A tryptophan on one of the target's helices, with another tryptophan and several phenylalanines nearby, marked the site studied here. The target was a DUF6922 domain-containing protein from Bacteroidota, possibly a single domain of it, and the binder was a nanobody, numbered sequentially along its chain. All structures and binding outcomes were computer predictions, not measurements.

Target sequence: MKPNFSKNLFWDIDYSTLNYKTNFPYILARVLDYGTWNDWKEITNYYSIKDIKETALNLRSISAKSLNFISFFTKTPIQEFRCYTQRQSFPTHWNS

Starting nanobody: EVQLVESGGGLVQAGGSLRLSCVASGITEPSLMLAWYRQPPGNERDWVATIALWLARYADSVKGRFTVSRDNAKNTLYLQMNSLEPEDTATYYCWDFDRDIWGQGTLVTVSS

Predicted starting complex, target first:
């Protein structure tokens, strides 16, 4: 059974071309930043918490709010996430 | 406009129970992450419990005594407080993490 995500999350592609296995990092990032309750229900029904955690750890760019949510949800220290470390590597105001 | 209103606070004897409610109005989508905080008299606001989707986590001081739950159909967050102790005396606030809004609080007083 295929997940049924909100189509407006994927404004830059044709939804019918979405591959729920190989495009999971893209899907997860969009659901994190813009998803509704139903989109999250689809995520958890289709993907294991282990896959969600492993994928989220390597995401390039998600909002600070999304990072806090996924850190809490997966019971994973925020410092383990690439997105947290990448922000620390490019501070906006550590020189000011 | 989205608003959070807590209720269910009051005076209770040690060992007793209370159930707090936090009703959200003006929303069309349930928030993913909601929390309870409390502020003891003269102290900082402390974390009590958080629910993210269906997953609940608790501060060590309340674990086993308090249960957080939610009813999305009623847009309501609950805190069931059992085995209350005088140290639980505080104003209890709900926080909508997604929208970054707080309720006005409900006072719980636990007498010995």
């Amino acid at each position: 059974m295929k997940p049924n995500f909100s189509k407006n999350l994927f404004w830059d592609i044709d939804y019918s071309t979405l591959n729920y296995k190989t495009n999971f990092p893209y899907i997860l990032a969009r659901v994190l930043d813009y998803g509704t309750w139903n989109d999250w229900k689809e995520i958890t029904n289709y993907y294991s918490i282990k896959d969600i955690k492993e994928t989220a750890l390597n995401l390039r760019s998600i909002s600070a709010k999304s990072l806090n949510f996924i850190s809490f949800f997966t019971k994973t220290p925020i410092q383990e996430f690439r997105c947290y470390t990448q922000r620390q590597s490019f501070p906006t105001h550590w020189n000011s | 406009e989205v608003q959070l209103v807590e209720s269910g606070g009051g005076l209770v004897q040690a060992g007793g129970s209370l159930r707090l409610s936090c009703v959200a109005s003006g929303i069309t989508e349930p928030s993913l992450m909601l929390a309870w905080y409390r502020q003891p008299p003269g102290n900082e606001r402390d974390w009590v419990a958080t629910i993210a989707l269906w997953l609940a986590r608790y501060a060590d001081s309340v674990k086993g005594r308090f249960t957080v739950s939610r009813d999305n159909a009623k847009n309501t967050l609950y805190l069931q407080m059992n085995s209350l102790e005088p140290e639980d005396t505080a104003t209890y606030y709900c926080w909508d993490f997604d929208r970054d809004i707080w309720g006005q609080g409900t006072l719980v007083t636990v007498s010995s």

Initially, the binder's CDR1 and CDR2 loops covered that tryptophan, the target's Trp37, together with Trp40, Phe69, Phe72 and Phe73, while CDR3 met the target's Lys65 and Asn68. Each design changed one binder residue in the template, the best design up to that point.

The first design, with tryptophan in place of Arg57, was predicted to be, in short, far worse. This CDR2 arginine had lain against the target's Phe72 and Lys75 and hydrogen-bonded to the Phe72 backbone. No reliable complex emerged with tryptophan, whose rigid ring may have been unable to follow the same path.

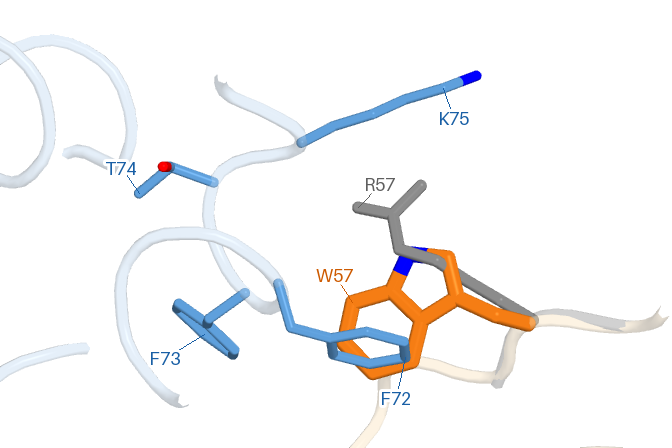
Tryptophan (orange) in place of Arg57 (gray), laid onto the template's pose, with target residues including Phe72 and Lys75 in blue. Only one of the repeated predictions is pictured each time, with dashes for its possible hydrogen bonds; some don't hold up in repeat predictions, and the text doesn't count them.

Introducing phenylalanine in place of Leu55 sharply decreased predicted affinity. The leucine, also in CDR2, had rested on the target's Phe73. Although aromatic rings often pair well, the variant could not be placed with confidence, suggesting that shape mattered here as well as hydrophobicity.

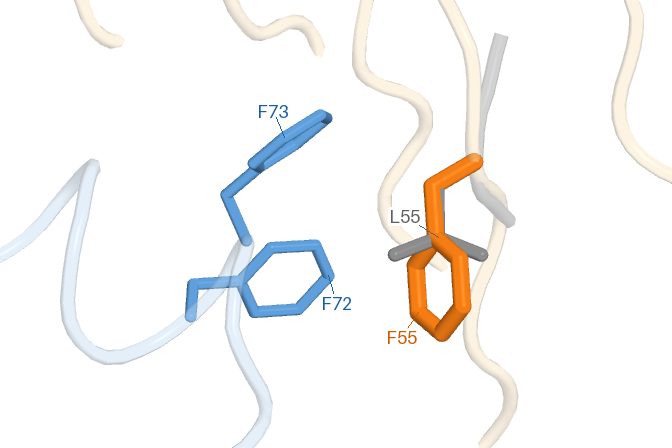
Phenylalanine in place of Leu55, laid onto the template's pose beside the target's Phe72 and Phe73.

The next change, tyrosine in place of Leu32, badly hurt modelled binding. This CDR1 leucine had nestled among the target's Trp37, Trp40 and Phe69. The variant's position was uncertain, but that nonpolar hollow plausibly lacked room for a longer side chain ending in a hydroxyl.

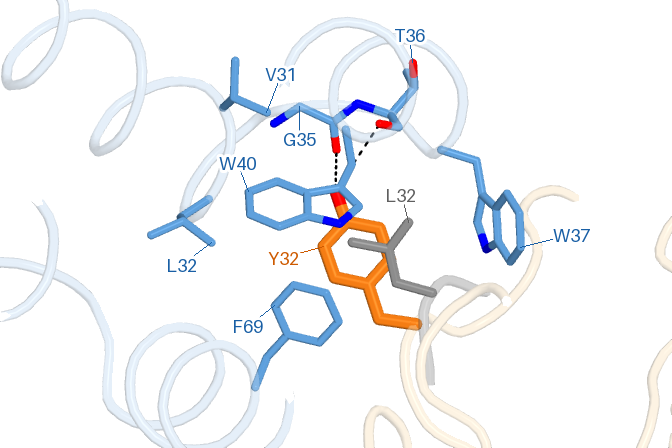
Tyrosine in place of Leu32, with target residues including Trp37, Trp40 and Phe69.

Predicted binding strength with tryptophan in place of Leu53 was far lower than for the template. From CDR2, the leucine had contacted the target's Trp37, Trp40, Phe69 and Phe73. Tryptophan gave no dependable binding geometry, perhaps because its fused rings were too broad for the space between them.

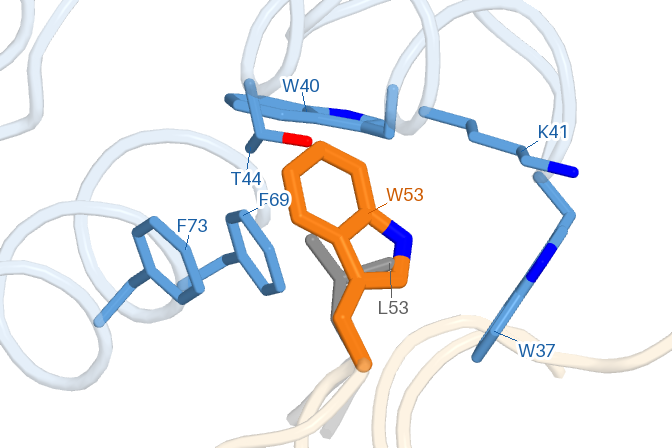
Tryptophan in place of Leu53, laid onto the template's pose near the target's Trp37, Trp40, Phe69 and Phe73.

The effect of isoleucine in place of Thr50 was a steep fall in computed affinity. The CDR2 threonine had touched the target's Phe72. Isoleucine offered that ring a more hydrophobic partner but also a bulkier one, and no convincing complex was obtained. The starting sequence remained the template.

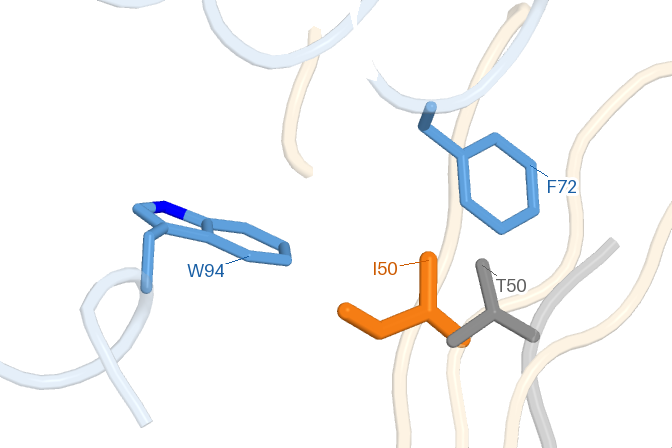
Isoleucine in place of Thr50, with the target's Phe72 and Trp94.

Alanine in place of Thr50 was, put simply, far better in the prediction. Alanine still touched the target's Phe72, and the binder's Met33 and Trp47 gained contact with Trp94 in the target's C-terminal loop. Given the isoleucine result, trimming the side chain probably made room for that loop to settle against the binder. This design became the template.

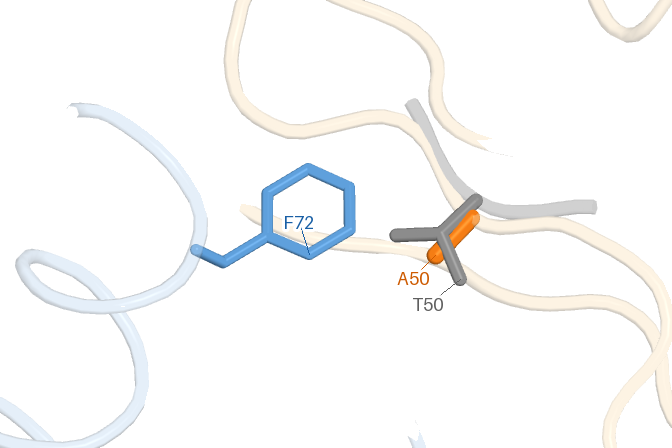
Alanine in place of Thr50, beside the target's Phe72.

Introducing isoleucine in place of Leu53 greatly reduced expected affinity. Isoleucine kept the contacts with the target's Trp37 and Trp40 but lost Phe69 and Phe73. The two residues are isomers, so the likely cause was shape: isoleucine branches nearer the backbone and apparently could not span the aromatic cluster.

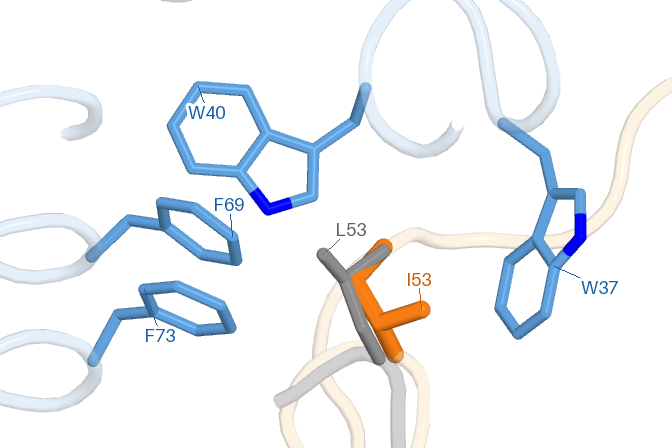
Isoleucine in place of Leu53, with the target's Trp37, Trp40, Phe69 and Phe73.

Tyrosine in place of Ser31 came next, and it severely impaired predicted binding. The CDR1 serine had only grazed the target's Trp37. A ring might have extended that contact, but the variant found no well-defined position on the target. The original slight contact did not explain so large a loss.

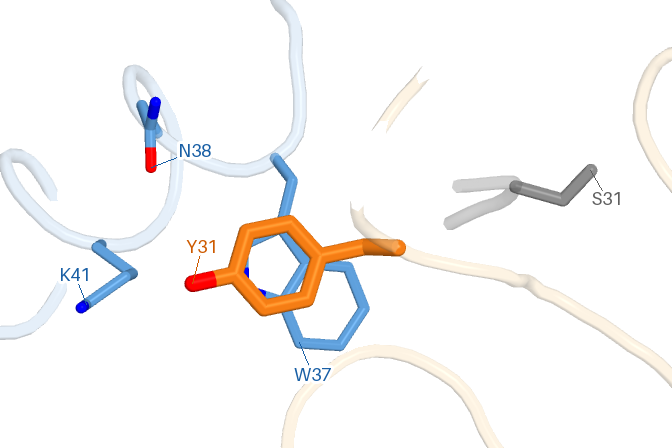
Tyrosine in place of Ser31, laid onto the template's pose near the target's Trp37, Asn38 and Lys41.

With methionine in place of Arg57, modelled binding strength appeared far below the template's. The arginine now simply lay against the target's Phe72. Methionine is also long and flexible, yet like tryptophan it left the complex unresolved. Together these results suggested a role for arginine's charged, hydrogen-bonding tip, although this template's contacts did not reveal one.

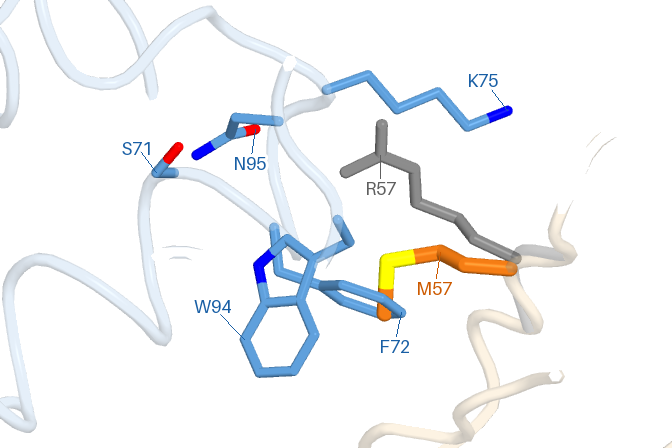
Methionine in place of Arg57, laid onto the template's pose near the target's Phe72, Lys75 and Trp94.

The effect of tyrosine in place of Leu53 was to raise predicted affinity. Tyrosine retained the target's Trp37, Trp40 and Phe73, gave up Phe69, and reached Lys41 and Thr44, while the binder's Trp54 lost contact with Thr44. A single ring seemed long enough to cross the site without tryptophan's breadth, and its hydroxyl may have suited the more polar rim. The change joined Ala50 in the template.

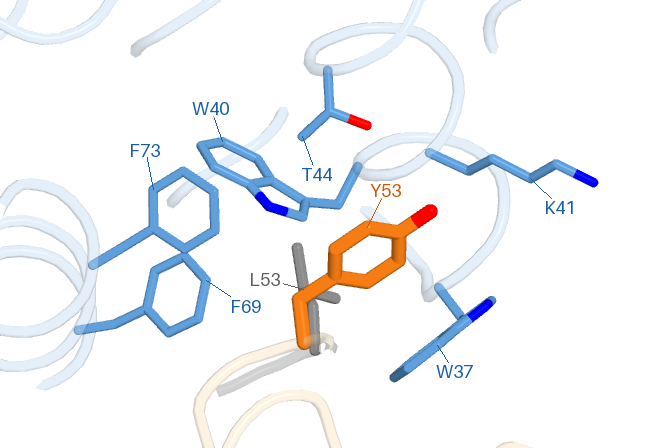
Tyrosine in place of Leu53, with the target's Trp37, Trp40, Lys41, Thr44, Phe69 and Phe73.

Leucine in place of Ala50 was, in brief, predicted to be much worse. The alanine's contact with the target's Phe72 gave way to an uncertain complex. Threonine, isoleucine and leucine had now all fared worse than alanine, consistent with a tight space in which size counted for more than hydrophobicity.

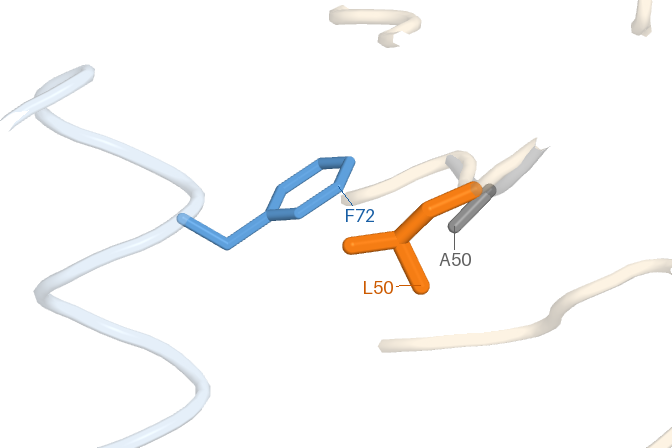
Leucine in place of Ala50, laid onto the template's pose beside the target's Phe72.

Introducing arginine in place of Tyr53 caused a large decrease in computed affinity. The tyrosine had stretched from the target's aromatic residues to Lys41 and Thr44, whereas arginine yielded no trustworthy arrangement. It had the length, but would presumably have put a positive charge in a largely nonpolar pocket next to the target's Lys41.

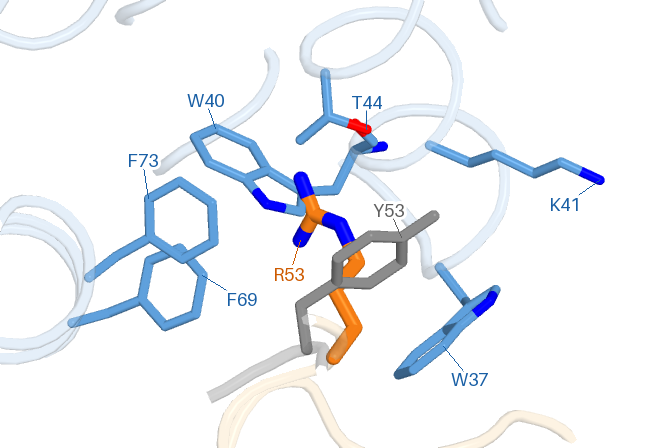
Arginine in place of Tyr53, laid onto the template's pose near the target's Trp37, Trp40, Lys41 and Phe73.

A further CDR2 change, valine in place of Ala52, greatly weakened modelled binding. Valine kept the alanine's contacts with the target's Phe69 and Phe72 and added Phe73. The binder's Arg57 gained a hydrogen bond to the Phe73 backbone, while its Leu55 lost contact with the target's Lys75. These contacts did not readily explain the loss, though the extra bulk may have displaced a closely fitted loop.

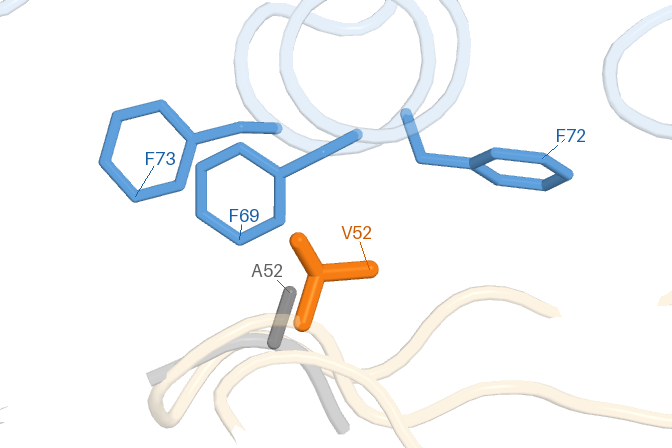
Valine in place of Ala52, with the target's Phe69, Phe72 and Phe73.

Expected binding strength with leucine in place of Glu29 was much lower than for the template. Both side chains touched the target's Thr36 from CDR1, so the contacts left the result unexplained. One possibility was that a carboxylate better suited this spot, just before the helix beginning at the target's Trp37, since helix starts often favor negative charge.

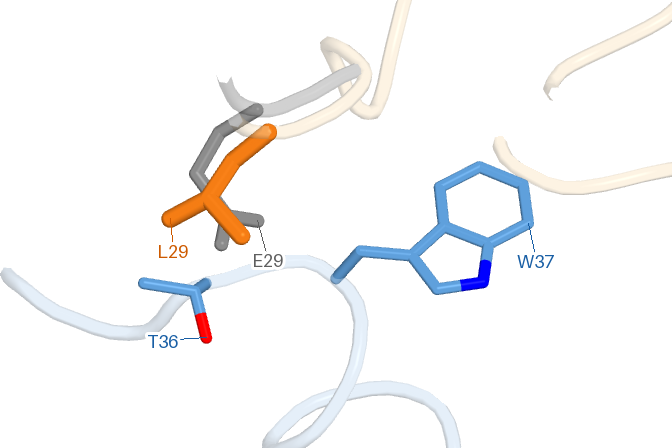
Leucine in place of Glu29, beside the target's Thr36 and Trp37.

The effect of histidine in place of Phe97 was higher predicted affinity. This CDR3 residue kept its contacts with the target's Lys65 and Asn68 and gained Phe90. Elsewhere, the binder's Glu29 formed a hydrogen bond to the backbone of the target's Trp37, and the binder's Leu55 parted from the target's Lys75. A smaller, polar ring plausibly suited the lysine and asparagine while still offering Phe90 an aromatic face. The change was carried into the template.

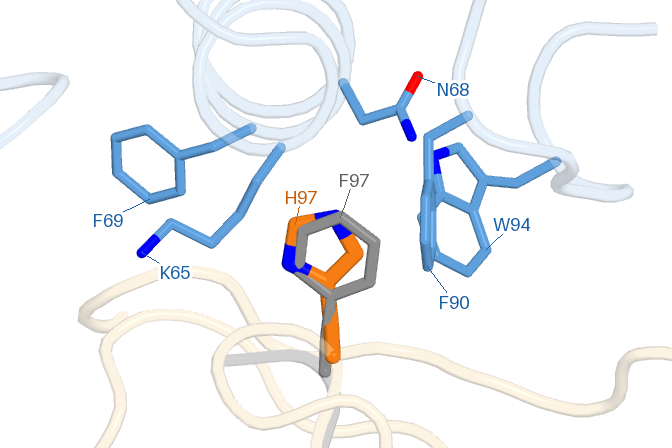
Histidine in place of Phe97, with target residues including Lys65, Asn68 and Phe90.

Phenylalanine in place of Trp54 was predicted to be, in a word, neutral. In this template the CDR2 tryptophan touched the target's Trp37, and phenylalanine did likewise, suggesting that either ring sufficed. Tryptophan was retained.

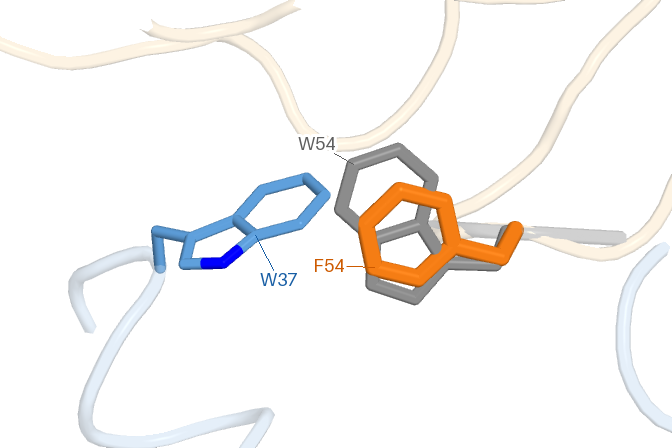
Phenylalanine in place of Trp54, beside the target's Trp37.

The best design overall carried alanine in place of Thr50, tyrosine in place of Leu53 and histidine in place of Phe97. Its interface was modelled with confidence, and it was predicted to bind far better than the starting nanobody.

Final nanobody: EVQLVESGGGLVQAGGSLRLSCVASGITEPSLMLAWYRQPPGNERDWVAAIAYWLARYADSVKGRFTVSRDNAKNTLYLQMNSLEPEDTATYYCWDHDRDIWGQGTLVTVSS

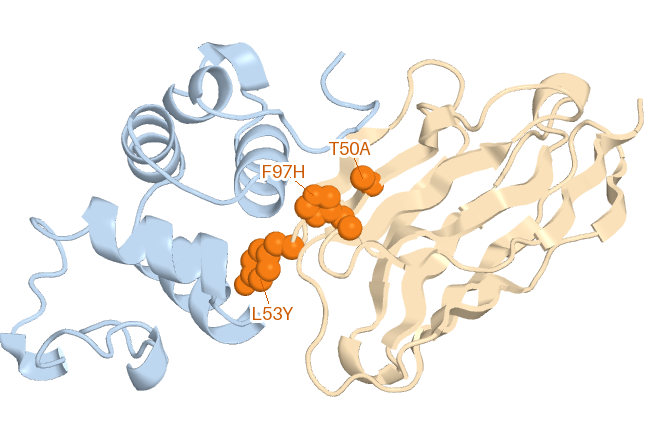
The final complex, with the target in pale blue, the binder in pale orange and the side chains changed from the start as orange spheres.

The predictions favored a binder closely fitted to the target's aromatic surface. Binder Leu32 and Tyr53 carried the contact with the target's Trp37 and Trp40, with Leu55 on Phe73 and Arg57 on Phe72. Alanine was preferred at binder positions 50 and 52, against Phe72. The target's C-terminal loop extended the interface, with Trp94 meeting binder Met33, Trp47 and Ala50, and Phe90 meeting CDR3. At the edges, polar side chains did better than nonpolar ones, namely glutamate at binder position 29 and histidine at 97, while position 54 accepted tryptophan or phenylalanine.

The predictions argued against added bulk at binder positions 31, 32, 50, 52 and 55, against isoleucine, tryptophan or arginine at 53, and against hydrophobic replacements for Glu29 or Arg57. The only enlargement they favored was tyrosine at 53, where a single ring reached from the target's aromatic cluster to its polar rim.